The target is a radical SAM core domain-containing protein from ecological metagenomes, possibly just one domain of it.

Target sequence: MSIDEILQKVANFGIHLVEITGGEPLMQDNVYTLMRRLIKKGYKVMLETGGSISLERVPKEVIKIMDLKCPGSGEQEKNNLDNLKLLVPHDEVKFVILDKKDYEWSRDIIKRYKINETAHILISPVFDKLELKEIVKWILKDRLPVRLQTQLHKIIWDKNTIGV

Starting nanobody, numbered sequentially along the chain: QVQLVESGGGLVQTGDSLRLSCAASGRTFRIQTMGWFRQAPGKERELVAAISWSGSETYYADFAKGRFTISRDNAKNMLYLRMSSLKPEDTAVYYCAADSGPHISLVDAGYDYWGQGTQVTVSS

A model of the two together, with the target as the first chain:
Amino acid sequence: MSIDEILQKVANFGIHLVEITGGEPLMQDNVYTLMRRLIKKGYKVMLETGGSISLERVPKEVIKIMDLKCPGSGEQEKNNLDNLKLLVPHDEVKFVILDKKDYEWSRDIIKRYKINETAHILISPVFDKLELKEIVKWILKDRLPVRLQTQLHKIIWDKNTIGV
Amino acid sequence: QVQLVESGGGLVQTGDSLRLSCAASGRTFRIQTMGWFRQAPGKERELVAAISWSGSETYYADFAKGRFTISRDNAKNMLYLRMSSLKPEDTAVYYCAADSGPHISLVDAGYDYWGQGTQVTVSS
Repeated sequence: MSIDEILQKVANFGIHLVEITGGEPLMQDNVYTLMRRLIKKGYKVMLETGGSISLERVPKEVIKIMDLKCPGSGEQEKNNLDNLKLLVPHDEVKFVILDKKDYEWSRDIIKRYKINETAHILISPVFDKLELKEIVKWILKDRLPVRLQTQLHKIIWDKNTIGV
Repeated sequence: QVQLVESGGGLVQTGDSLRLSCAASGRTFRIQTMGWFRQAPGKERELVAAISWSGSETYYADFAKGRFTISRDNAKNMLYLRMSSLKPEDTAVYYCAADSGPHISLVDAGYDYWGQGTQVTVSS
């Protein structure tokens, strides 16, 4: 789909927020032109990226949501940690944690790079692998300046589905 | 405490070339990205071109592509805009802008430091 076709479809929806997602959007050279055109047309643009590709080419106005791959993912070595220097206050760093080792790694990285001073931090547990009460206890004990993302829609939906 | 001073504007004819310069002084270590904006009478200020600290990333507005070249000399704290094939619609006040962040901004609100501007007038 060409950039002009994408812009036409976005305009037809009458929306002002566009989130660019998928495998790894920054692998496609055209995504940079798309982001620039959306910004110039007045859209709020969010980019979700796995963090392996440099953020240098991303315009300042784009809200960047960057995964930082924990050891439990098996993809820790793909992190481009130089990207941490490229974050601005409206950006987010997301840690998807599988277990306590992932949490402790995330805590140590946050403290080492002082990520909370440059961006928002989101911790997201893998569904059904980690109890929320344990994560909350760790965060509170460590006084970690993060937000906890839950998959609340899965919890609420499962209960309501039984009763439907 | 960053000061930006533009120079090189003036009156030229259609088809001429002109080189604008911007000298940065003061706490120049705060500067990473820089850009040129222009404002014609009665119009909004608009981005012409922008450049990253290393020069590895550049952006040009559509009207500037192929005619204008942005460059910088970090050793001299200078920003340049070489404008060729000038047209009457290029008549505007041209402003040098800078920001302490690493990303090129596409809007004027994304730049913290501004010069006073230099007038470029292109006659028929």

All structures and outcomes here are computed predictions, assessed where the two proteins meet, and none is measured.

## Round 1: Ser52

The binder's Ser52, in CDR2, has no steady contact with the target, so what does p.Ser52Ile do? Predicted affinity falls sharply, and the starting design remains the baseline. No reliable binding pose emerges. Lost contacts cannot explain this, though a branched, oily side chain may fit poorly here.

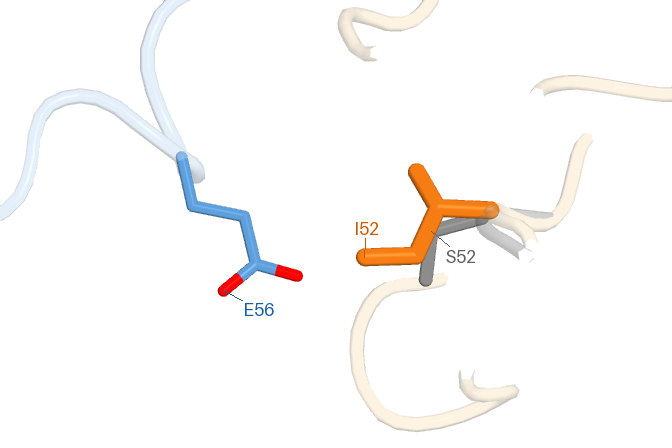
p.Ser52Ile overlaid on the baseline pose near target Glu56, with the old side chain gray, the new one orange and target residues blue. Dashes in these pictures mark polar contacts in a single prediction; a bond that most other predictions lack is treated as absent in the text.

## Round 2: Val107

In CDR3, Val107 rests against the target's Glu61. How does the slightly longer side chain of p.Val107Leu fare? It is strongly disfavored by the calculation and is dropped. The complex cannot be modelled with confidence, and the contacts offer no reason why so mild a swap costs so much.

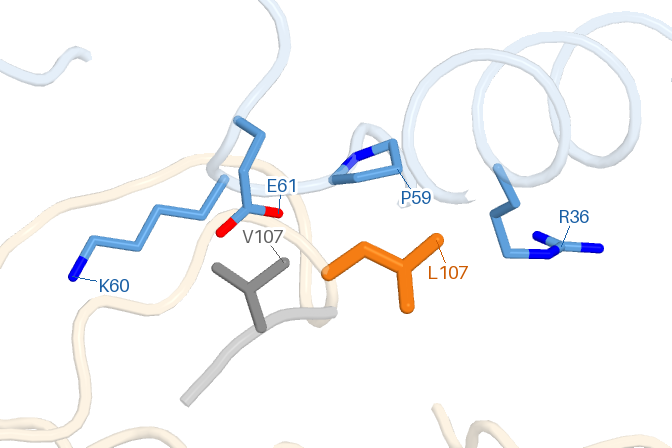
p.Val107Leu on the baseline pose, with target Arg36, Pro59, Lys60 and Glu61.

## Round 3: Thr33

What about p.Thr33Val, at a CDR1 residue with no lasting hold on the target? This swap is predicted to be harmful, so the baseline stands. The pose becomes uncertain. Valine keeps threonine's shape but lacks its hydroxyl, which may have a job within the nanobody itself.

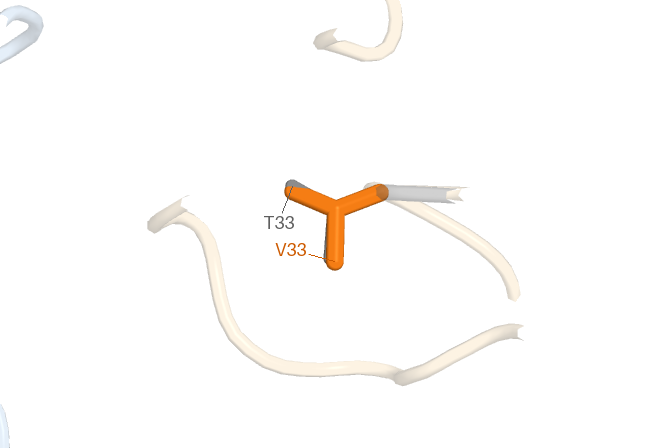
p.Thr33Val on the baseline pose, with no target residue near enough to draw.

## Round 4: Glu57 and Val107

The binder's Glu57 lies against target Glu56 and Arg57, forming a salt bridge with the arginine, while Val107 touches target Glu61. Where does p.Glu57Ser + p.Val107Leu land? It comes out far behind in the prediction, with no trustworthy pose, and is discarded. Serine cannot form the salt bridge, but Leu107 alone already fares badly, so the serine's share is unknown.

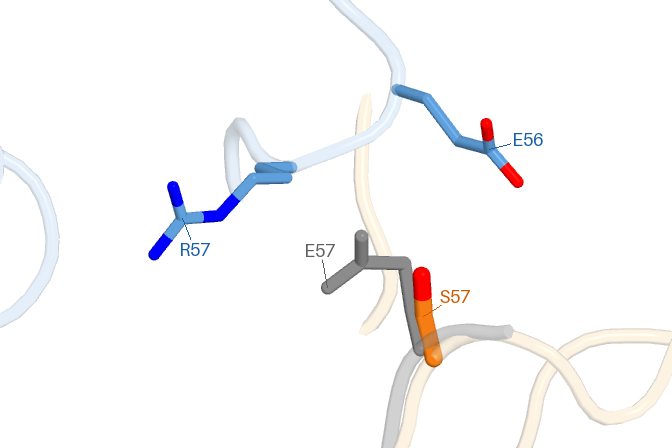
p.Glu57Ser on the baseline pose, beside target Glu56 and Arg57.

## Round 5: Val107 and Asp108

Val107 contacts target Glu61, and its CDR3 neighbor Asp108 has no steady partner on the target. What happens with p.Val107Leu + p.Asp108Glu? Predicted affinity rises, and the pair enters the baseline.

Leu107 keeps the Glu61 contact and also reaches Ile39, a natural hydrophobic partner on a target helix. Glu108 makes no steady contact, yet it is all that separates this design from the one in round 2. Perhaps it helps the loop accommodate leucine, although the contacts do not show how.

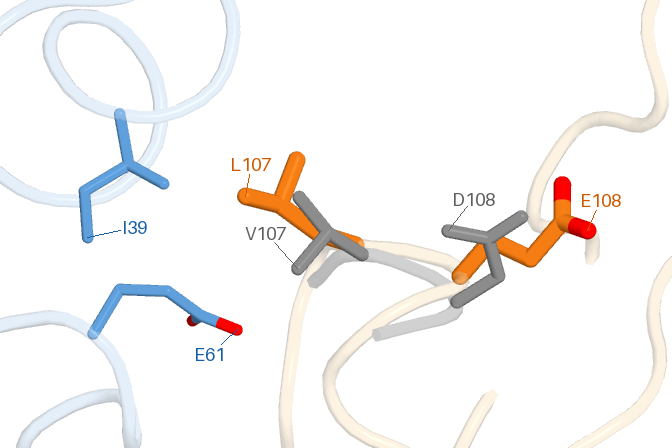
p.Val107Leu + p.Asp108Glu, with target Ile39 and Glu61.

## Round 6: Asp99 and Gly110

Two CDR3 residues hold the target's Lys60: Asp99 by a salt bridge, Gly110 by a backbone hydrogen bond. How does p.Asp99Thr + p.Gly110Ser compare? It is expected to hurt badly and is not kept. No dependable pose is found. Threonine removes the charge that complements the lysine, and serine may restrict a backbone that needs glycine's freedom. Either could be responsible.

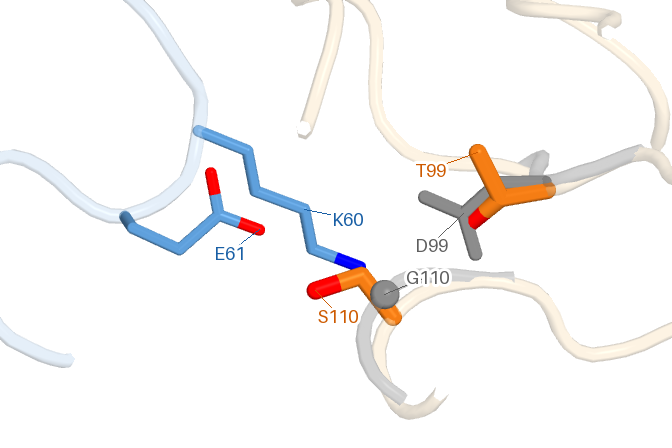
p.Asp99Thr + p.Gly110Ser on the baseline pose, with target Lys60 and Glu61.

## Round 7: Glu57 and His103

His103, in CDR3, hydrogen-bonds to the target backbone at Leu55, Val58 and Leu86 and nestles against Leu55, Lys60 and Lys64. The binder's Glu57 pairs with target Arg57 but also sits close to the like charge of target Glu56. What follows from p.Glu57Asn + p.His103Tyr?

The calculation disfavors it heavily, leaving the baseline unchanged. The binder has no convincing placement. The larger tyrosine probably cannot reproduce histidine's hydrogen bonds, but asparagine also gives up the salt bridge, so the blame cannot be divided.

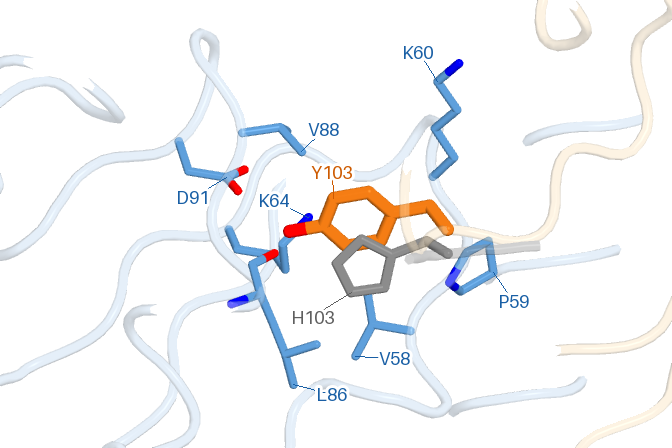
p.His103Tyr on the baseline pose, among target Val58, Pro59, Lys60, Lys64, Leu86, Val88 and Asp91.

## Round 8: Pro102

Pro102 of CDR3 leans on the target's Leu86. What is the effect of p.Pro102Gly? Predicted affinity drops steeply, and proline stays. The model no longer settles on a pose. Glycine removes both a nonpolar surface and a rigid ring, which plausibly holds the neighboring His103 in position.

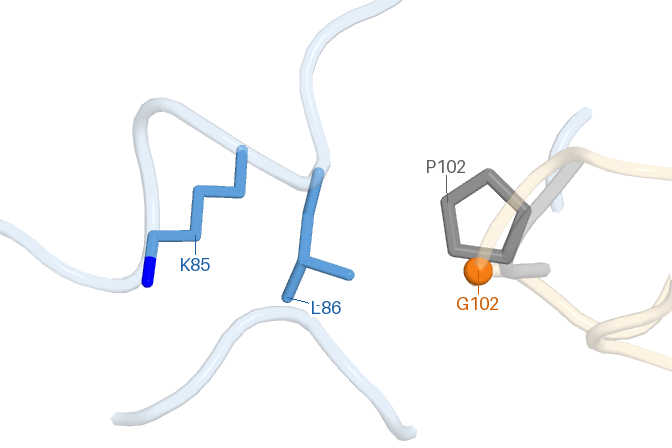
p.Pro102Gly, with target Lys85 and Leu86.

## Round 9: Leu106

Leu106, in CDR3, sits against target Arg36, Ile39 and Pro59, and its backbone hydrogen-bonds to Glu61. What does an aromatic ring do here, in p.Leu106Tyr? It comes out ahead in the prediction and joins the baseline.

Tyr106 retains Arg36 and Pro59 and gains Lys40, while the Ile39 contact and the Glu61 hydrogen bond disappear. A broad ring with a polar tip likely suits the long arginine and lysine side chains on this helix. Leu107 still covers Ile39.

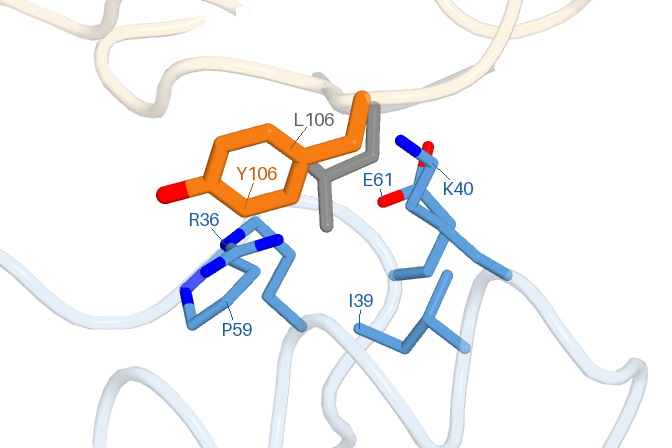
p.Leu106Tyr, with target Arg36, Ile39, Lys40, Pro59 and Glu61.

## Round 10: Glu57 and Tyr106

The binder's Glu57 now touches target Glu56 and Arg57 without a salt bridge, and Tyr106 lies on target Arg36, Lys40 and Pro59. How does p.Glu57Gly + p.Tyr106Leu do? It is predicted to be very harmful and is set aside. The pose is unreliable. Returning to leucine undoes the previous gain, but earlier baselines dock well with it, so the missing side chain at binder position 57 probably contributes.

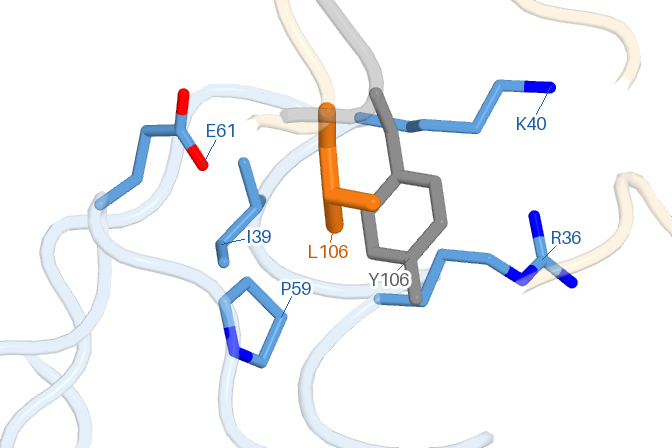
p.Tyr106Leu, with target Arg36, Ile39, Lys40, Pro59 and Glu61.

## Round 11: Gly101

Gly101, in CDR3, makes no consistent contact with the target. What comes of adding a side chain through p.Gly101His? The variant falls far behind in the prediction, and glycine is retained. No credible complex results. The contacts are silent on why, but the loop may need glycine's small size or unusual backbone angles.

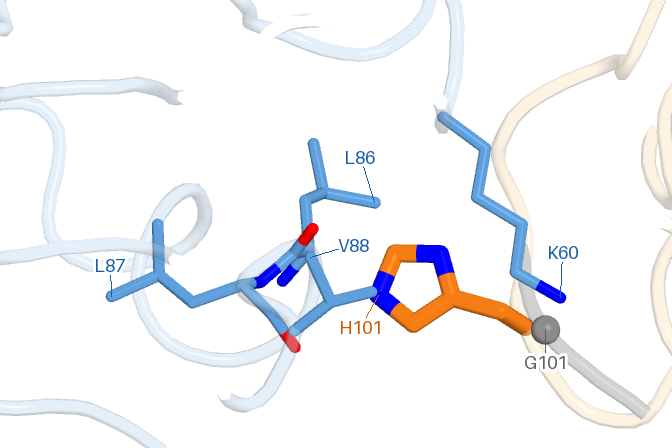
p.Gly101His, with target Lys60, Leu86, Leu87 and Val88.

## Round 12: Ser105 and Tyr106

Ser105 touches target Lys60 and hydrogen-bonds to Glu61, while Tyr106 covers target Arg36, Lys40 and Pro59. What should we expect of p.Ser105Tyr + p.Tyr106Phe? Predicted affinity plunges, so neither swap is adopted. The binder's placement becomes doubtful. Tyrosine may be too bulky for the serine's spot, and phenylalanine loses a hydroxyl near basic residues, but the two effects are not tested apart.

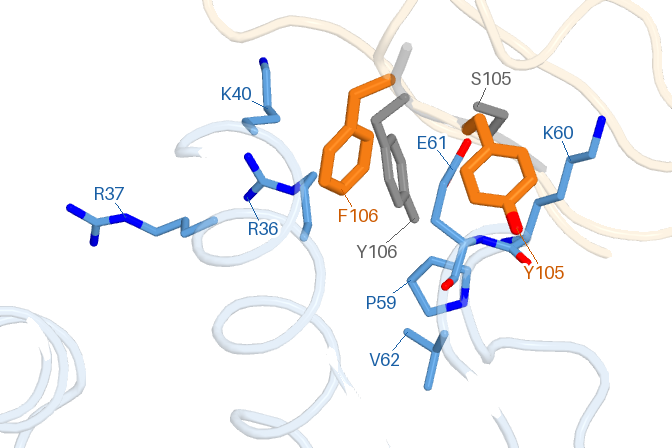
p.Ser105Tyr + p.Tyr106Phe on the baseline pose, with target Arg36, Arg37, Lys40, Pro59, Lys60, Glu61 and Val62.

## Round 13: Ser52 and Glu57

The binder's Ser52 now just grazes target Glu56, and its Glu57 presses on both that acid and target Arg57. What does p.Ser52Asn + p.Glu57Asp bring? The pair is favored by the calculation and becomes part of the baseline.

Asn52 still only brushes Glu56. The shorter Asp57 stays against the target's Arg57 but no longer crowds Glu56. Relief of charge repulsion is a reasonable explanation, though neither swap is tested alone.

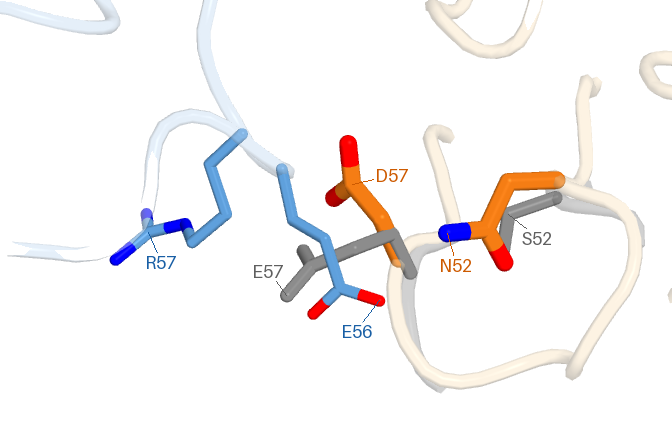
p.Ser52Asn + p.Glu57Asp, with target Glu56 and Arg57.

## Round 14: Ser56 and Tyr59

In CDR2, Ser56 hydrogen-bonds to target Glu56, and Tyr59 rests on target Arg36 while hydrogen-bonding to Lys40. How does p.Ser56Asp + p.Tyr59Gly turn out? It is expected to hurt greatly, and the baseline holds.

Neither new residue keeps a steady contact. The pose shifts, and the binder's Tyr106 slips off target Lys40 and Pro59. Aspartate probably repels Glu56, while glycine leaves nothing to lay against the helix.

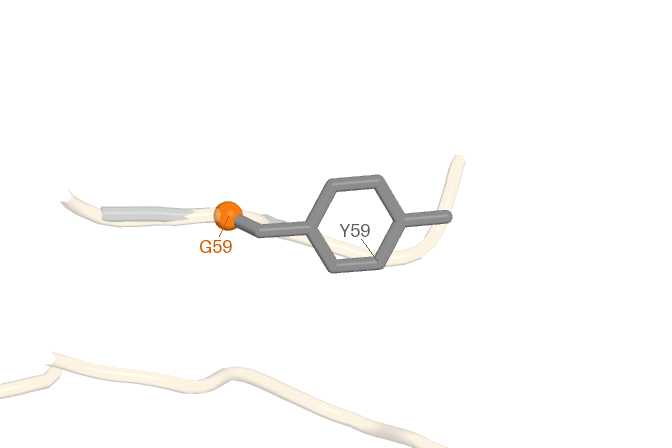
p.Tyr59Gly with the old binder overlaid on the new pose, and no target residue close enough to draw.

## Round 15: Asp99 and Gly110

Asp99 still forms its salt bridge with target Lys60, and Gly110 its backbone hydrogen bond. What about p.Asp99Tyr + p.Gly110Pro? These swaps are strongly disfavored by the calculation and are left out. No pose can be assigned confidently. As in round 6, the lysine loses its countercharge and the loop loses a flexible glycine, and either loss may matter.

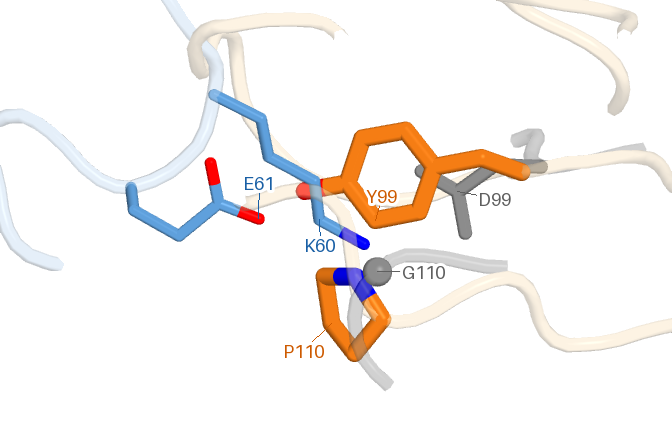
p.Asp99Tyr + p.Gly110Pro on the baseline pose, with target Lys60 and Glu61.

## What the target wants

The best design is the baseline from round 13, carrying p.Ser52Asn + p.Glu57Asp + p.Leu106Tyr + p.Val107Leu + p.Asp108Glu. It comes out far ahead of the start in the prediction, with a confidently modelled interface.

Its sequence: QVQLVESGGGLVQTGDSLRLSCAASGRTFRIQTMGWFRQAPGKERELVAAINWSGSDTYYADFAKGRFTISRDNAKNMLYLRMSSLKPEDTAVYYCAADSGPHISYLEAGYDYWGQGTQVTVSS

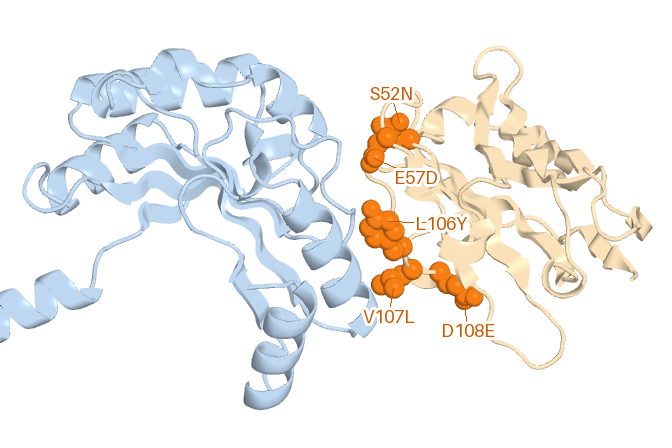
The final complex, with the target pale blue, the binder pale orange and the changed side chains as orange spheres.

The predictions favor a CDR3 built around the target's Lys60, with an acid at Asp99 and backbone hydrogen bonds from Ile104 and Gly110. They keep His103 bonded to the target backbone, rigid Pro102 on target Leu86 and Val88, and small, polar Ser105 at target Glu61.

Along the target's helix, they favor the binder's Tyr59 and Tyr106 against Arg36 and Lys40, and Leu107 on Ile39, provided Glu108 accompanies it. Near target Glu56 and Arg57, they prefer a hydrogen-bonding Ser56 and a short acid, Asp57, which is tested only together with Asn52.

The calculations argue against crowding target Glu56 with negative charge, stripping away the partners of Lys60, or adding bulk at binder positions 101, 103 and 105, although much of this evidence comes from paired swaps. Nor is a residue free to change just because it makes no steady contact: Ile52, Val33 and His101 each replace such a binder residue, and each lowers predicted affinity.